Student: How does a binder grip a site made mostly of strands, where greasy side chains lie among arginines, aspartates and threonines? The target is an anti-sigma factor from Myxococcota, possibly just one domain, and the binder is a nanobody, numbered sequentially along its chain.

The target: MKTIRHSLLAAALFALVGCGGSSYHLLGRGQAAGTDAQLQVASVAGDNRRVDLDVQHLPPPNRLGAGFETYHVWIAPAGGTPVLAGRLHYDADDRRGRLTTITPHDNFRIMVTPEPRGSSYPTGQVVLEHYVGG

The starting design: EVQLVESGGGLVQPGGSLRLSCAASGSIFIIVLMAWYRQAPGKGRELVAGIGLDGWTLYADSVKGRFTISRDNAKNTLYLQMNSLRPEDTAVYYCAFYFQTKRSGKVQEYWGQGTLVTVSS

Backbone model:
Amino acid sequence: MKTIRHSLLAAALFALVGCGGSSYHLLGRGQAAGTDAQLQVASVAGDNRRVDLDVQHLPPPNRLGAGFETYHVWIAPAGGTPVLAGRLHYDADDRRGRLTTITPHDNFRIMVTPEPRGSSYPTGQVVLEHYVGG
Amino acid sequence: EVQLVESGGGLVQPGGSLRLSCAASGSIFIIVLMAWYRQAPGKGRELVAGIGLDGWTLYADSVKGRFTISRDNAKNTLYLQMNSLRPEDTAVYYCAFYFQTKRSGKVQEYWGQGTLVTVSS
Repeated sequence: MKTIRHSLLAAALFALVGCGGSSYHLLGRGQAAGTDAQLQVASVAGDNRRVDLDVQHLPPPNRLGAGFETYHVWIAPAGGTPVLAGRLHYDADDRRGRLTTITPHDNFRIMVTPEPRGSSYPTGQVVLEHYVGG
Repeated sequence: EVQLVESGGGLVQPGGSLRLSCAASGSIFIIVLMAWYRQAPGKGRELVAGIGLDGWTLYADSVKGRFTISRDNAKNTLYLQMNSLRPEDTAVYYCAFYFQTKRSGKVQEYWGQGTLVTVSS
């Protein structure tokens, strides 16, 4: 009994440490007003954050403007410039976009924009945005 | 069950090169993120580089331009090409793979045992 209880307590403590993350439900704006997103932010080694973004009901990028081919995800630390954090893996049949990425920031703004394929800075309107505080 | 096996560490002189590998064995899952971390003696573990499912890469500032991360999805293998090595790159290097399950969508993290890189004249 003690061994099983101590193992369960250890598992619970491990789960609490592993549950250092947050979950947010984001709503699309502008031309993406019907879009829903689940944002999960979890602590990982080295004082980094893993960011999991799952976006549903997301229109194909070209419906938001000519020349838009992808959705880019940007992370900006407080007072900082947006830096490309990745591109959504977009499934047009399901209208679903997903990204898993890492950032060293514990306080940041995450943004999603439709973009030309090679864009290195935001040119499209922000369709999803959220502030993550540490 | 997933096992990660690192290889390619060793002793090298400053300015030299090494290529690290990390191979996953076991079940077929979607690997949504692969990363290299390192831990120098007396220091915390830090991110070196990461690579996403679509090939997007992230690098620590200290290694940009010298290290190149890559992945071979057919072999579930992660690589780190390390050029222009410096004594401050001396560390145990760990790979981490992040798997997403189809049913829950949860992301699980798995670690290798580490491979030592020593840069010393």

Tutor: It has to cover the nonpolar patches while giving partners to the polar groups it buries. Every verdict on binding here comes from a prediction, and the structures too are computed rather than measured.

Student: What happens to binding when the binder carries G to N at position 52?

Tutor: Predicted binding improves greatly. Glycine in this CDR2 position makes no lasting contact, while asparagine brushes the target's A85, G86, L99, T100 and T101. The binder's W56 also gains a hydrogen bond to the backbone of target L84, so filling the gap may settle the loop. This becomes the working design.

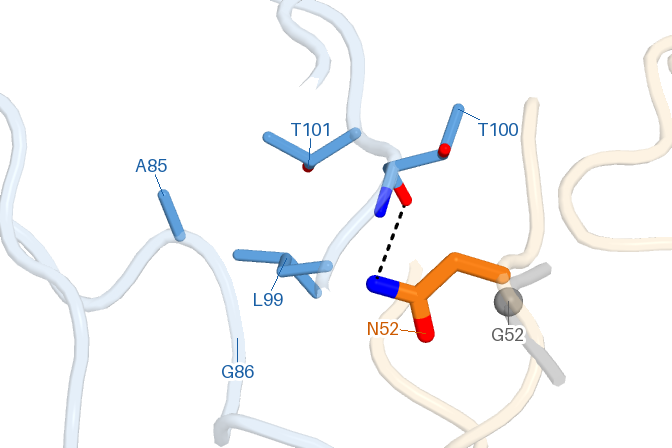
G to N at position 52 near target A85, G86 and L99 to T101, with the old side chain gray, the new one orange and the target blue. Dashes in these pictures mark polar contacts in a single prediction; the text goes by what most predictions agree on, which may be fewer bonds.

Student: With L to F at position 33, N to T at 52, L to F at 53 and D to Y at 54, does the binder become less sticky?

Tutor: Yes, much less in the prediction. Binder L33 had rested against target R50, T100 and T101, and binder D54 had paired with target R87. The mutant has no reliable docking arrangement, so no single mutation can be blamed.

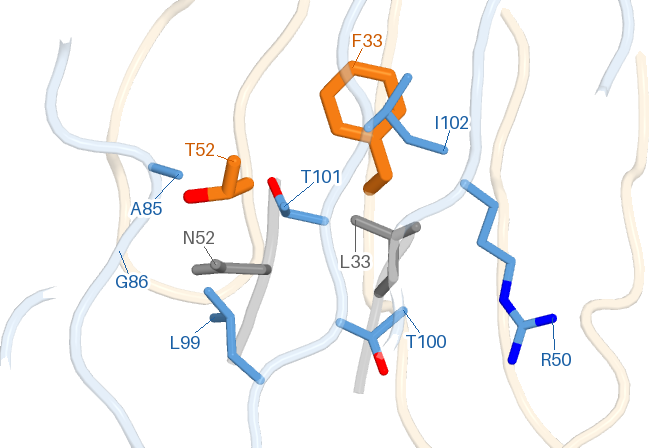
L to F at position 33 and N to T at 52, with target R50, A85, G86 and L99 to I102.

Student: Would V to A at position 32 make the binder better?

Tutor: Probably not; predicted binding is worse. Valine in CDR1 sits against target T100, which the shorter alanine only grazes. Contacts with target V44, A45 and T101 also disappear, apparently outweighing gains at H89 and R96.

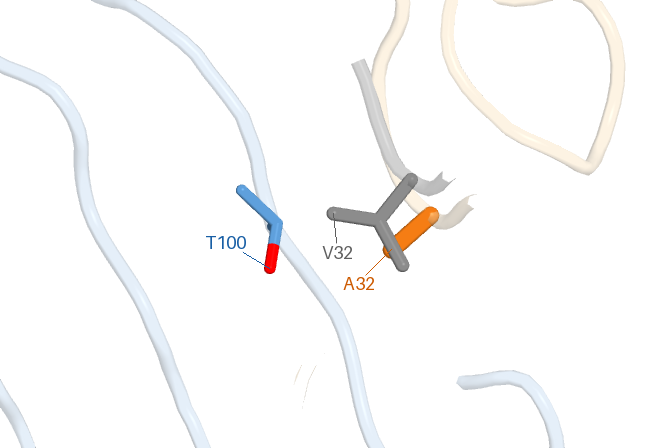
V to A at position 32 beside target T100.

Student: Is Q to W at position 100 favourable or unfavourable?

Tutor: Strongly unfavourable, as modelled. Glutamine in CDR3 only skims target R98, whereas tryptophan lies against it and hydrogen bonds to target T100. But the binder shifts, and its W56 leaves target A85 and G86. The new ring may be hard to accommodate in this design.

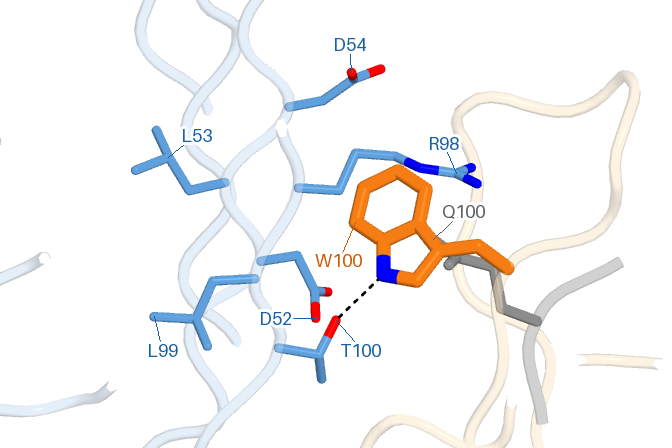
Q to W at position 100, with target D52 to D54 and R98 to T100.

Student: If we swap in D to S at position 54, does the binder hold on any differently?

Tutor: Yes, it is predicted to lose much of its hold. Aspartate forms a salt bridge with target R87, while neutral serine makes only glancing contacts there. The binder moves, perhaps because it has lost that anchor.

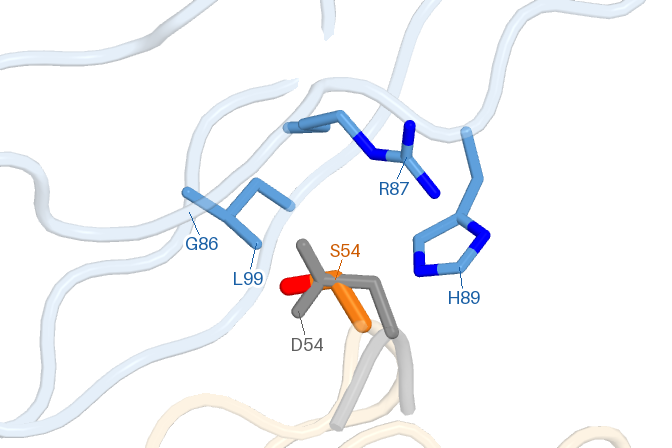
D to S at position 54 near target G86, R87, H89 and L99.

Student: What does G to P at position 105 do to binding?

Tutor: Predicted binding deteriorates. Proline meets target D54, where glycine had no stable contact, but contacts with target V44, A45 and T101 go. Stiffening CDR3 may carry a cost elsewhere in this design.

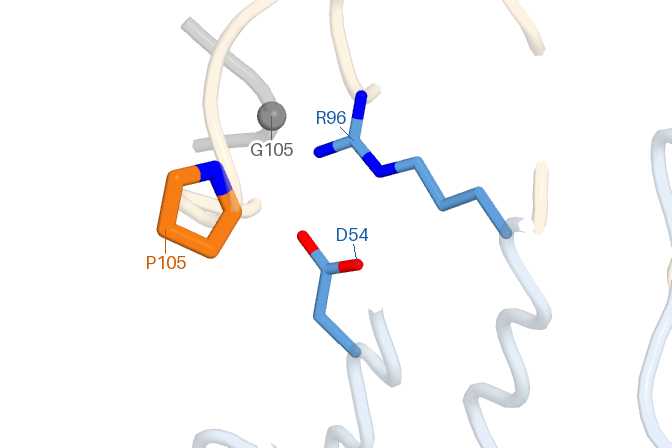
G to P at position 105, with target D54 and R96.

Student: Is the binder less sticky with L to V at position 58?

Tutor: Yes, it is expected to be less sticky. Leucine makes a hydrophobic contact with target I102, and valine, one carbon shorter, seems unable to reach.

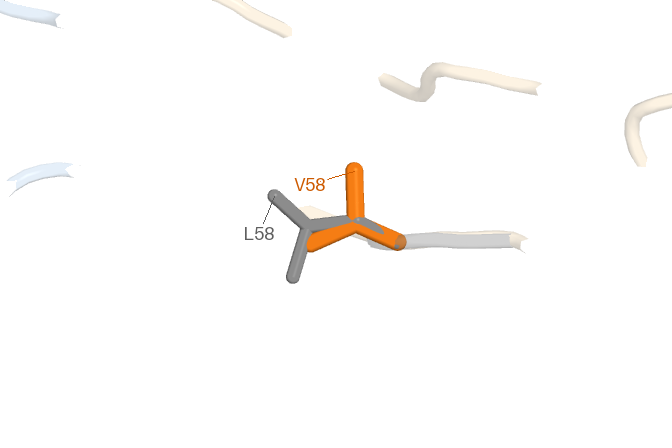
L to V at position 58, with the old binder laid onto the new pose and no target residue near enough to draw.

Student: Would W to Y at position 56 be an improvement?

Tutor: Probably not; the prediction is far worse. Tryptophan covers target L84, A85, G86 and I102 and hydrogen bonds to the L84 backbone. Tyrosine keeps L84 and G86 and adds R87, but gives up A85, I102 and that bond. Being aromatic is apparently not enough.

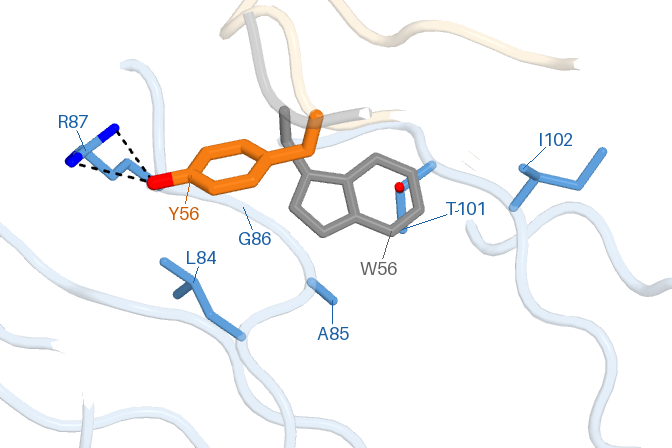
W to Y at position 56, with target L84 to R87, T101 and I102.

Student: Taken together, are L to I at position 33, N to G at 52, L to P at 53 and D to R at 54 favourable?

Tutor: They are predicted to be very unfavourable, and no dependable complex emerges. The mutant removes the helpful asparagine and puts a positive charge where aspartate faced target R87. Either could hurt, but the four mutations cannot be separated here.

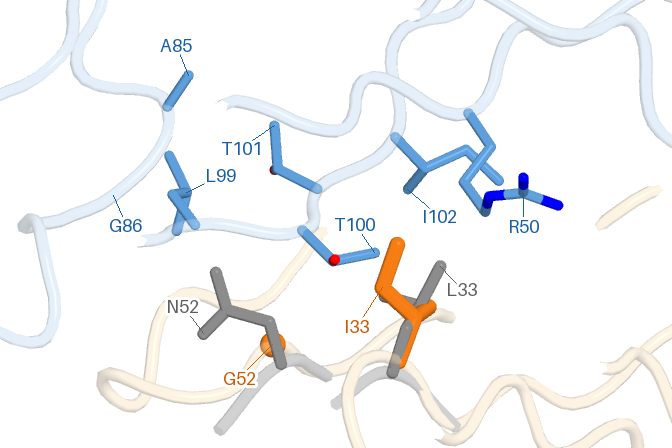
L to I at position 33 and N to G at 52, laid onto the earlier design's pose, with target R50, A85, G86 and L99 to I102.

Student: Does D to T at position 54 change the binder's hold?

Tutor: Yes, the modelled hold is far weaker. Threonine still touches target R87 but cannot form the salt bridge, and the binder shifts, as it did with serine.

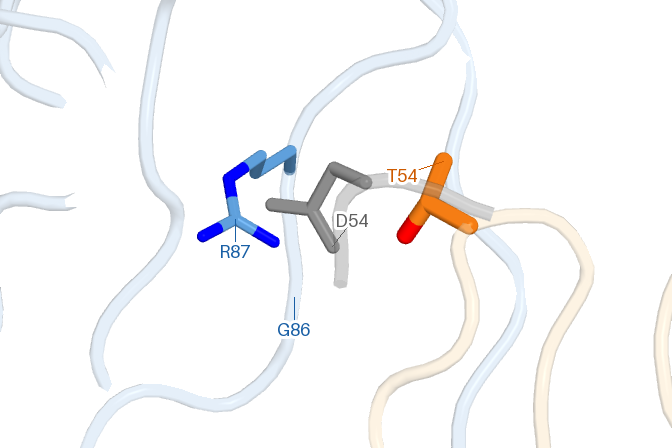
D to T at position 54 beside target G86 and R87.

Student: What happens with L to P at position 53?

Tutor: Predicted binding deteriorates sharply. Leucine only brushes target H89, so losing that touch hardly explains the drop. Proline may distort CDR2, and contacts with target R50 and V44 also fall away.

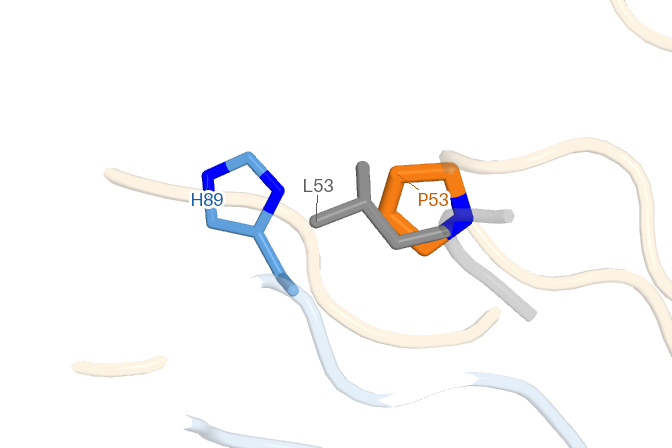
L to P at position 53 near target H89.

Student: Does D to Q at position 54 leave the binder less sticky?

Tutor: Yes, far less by prediction, with no trustworthy placement on the target. Glutamine is longer and uncharged, so this design again seems to miss the pairing with target R87.

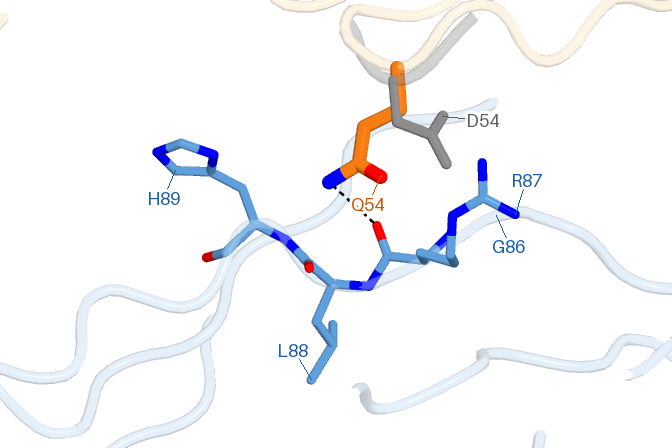
D to Q at position 54, with target G86 to H89.

Student: Would combining D to S at position 54, W to I at 56, Q to W at 100 and G to P at 105 make the binder better?

Tutor: Probably, yes; predicted binding improves, and this becomes the working design. Binder S54 trades the salt bridge for a hydrogen bond to the backbone of target R87, and binder I56 keeps contact with target L84 and A85. The new tryptophan spreads across target H89, R98, L99 and T100, hydrogen bonding to the last, while the proline meets target D54. Binder N52 now bonds to target T101 and the A85 backbone.

Three of these mutations did worse alone. Perhaps the smaller residue at 56 lets the binder settle in a way that suits them, but isoleucine is never tested by itself, so the credit belongs to the set.

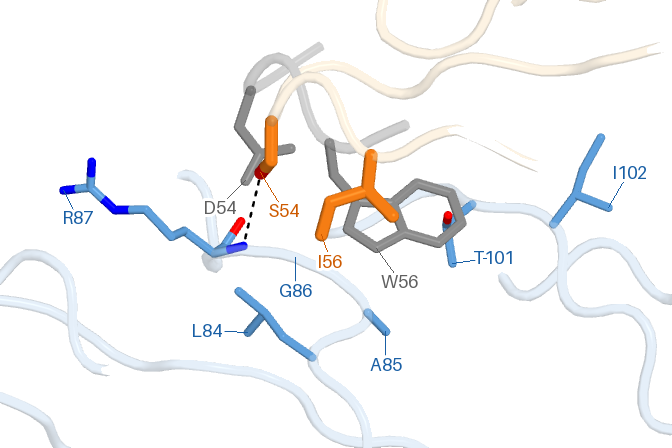
W to I at position 56 and D to S at 54, with target L84 to R87, T101 and I102.

Student: On this working design, is V to A at position 32 favourable or unfavourable?

Tutor: Favourable, in the prediction, so it is carried forward. Alanine again only grazes target T100, but this time no other contacts are lost. The contacts do not explain the gain, although binder W100 now uses that same threonine and might benefit from the room.

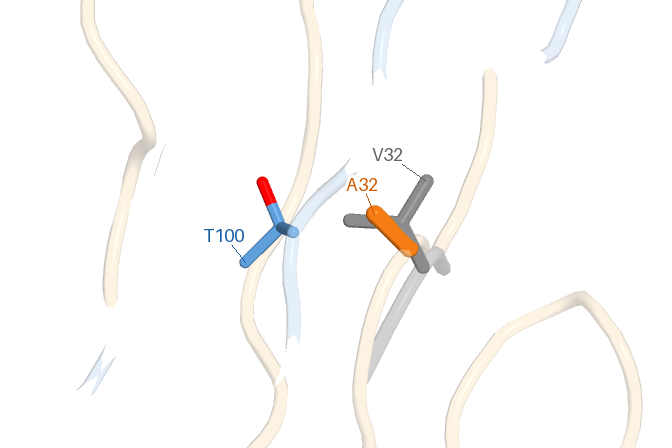
V to A at position 32 beside target T100.

Student: If we swap in A to N at position 32, L to D at 33, Y to D at 98 and S to Y at 104, does the hold change?

Tutor: Yes, it is predicted to weaken greatly, and no convincing complex remains. Binder L33 and Y98 had lain against target R50, and binder S104 had made a backbone hydrogen bond with target R98. Acids near an arginine sound attractive, but burying them in place of nonpolar surface may be costly. The individual effects are unknown.

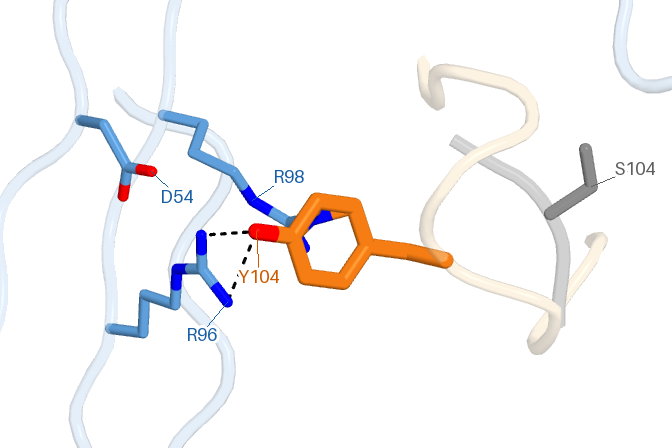
S to Y at position 104, with target D54, R96 and R98.

Student: Which design is best overall?

Tutor: The one with A32, N52, S54, I56, W100 and P105, which is predicted to bind far better than the starting design.

Its sequence: EVQLVESGGGLVQPGGSLRLSCAASGSIFIIALMAWYRQAPGKGRELVAGINLSGITLYADSVKGRFTISRDNAKNTLYLQMNSLRPEDTAVYYCAFYFWTKRSPKVQEYWGQGTLVTVSS

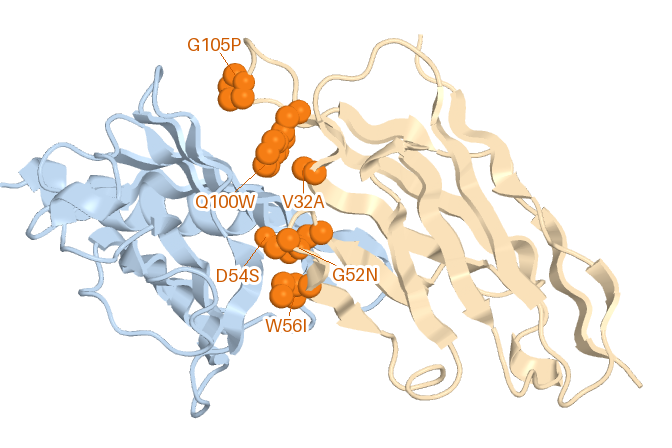
The whole final complex, with the target pale blue, the binder pale orange and the side chains that differ from the start as orange spheres.

Student: So what does this target want from a binder?

Tutor: The predictions favor nonpolar cover with well-placed hydrogen bonds. Binder L33, L47 and L58 gather around target I102, and binder I56 covers target L84 and A85. Asparagine at 52 bonds to target A85 and T101, while tryptophan at 100 spans target H89 and R98 to T100. CDR3 also makes backbone hydrogen bonds with target R96 and R98, and binder Y98 and E109 meet target R50 through packing and a salt bridge.

The predictions discourage shortening binder L58, proline at 53, tyrosine at 56 and removing the acid at 54 on its own. They favor serine at 54, isoleucine at 56, tryptophan at 100 and proline at 105 as a set, and alanine at 32 only once that set is in place.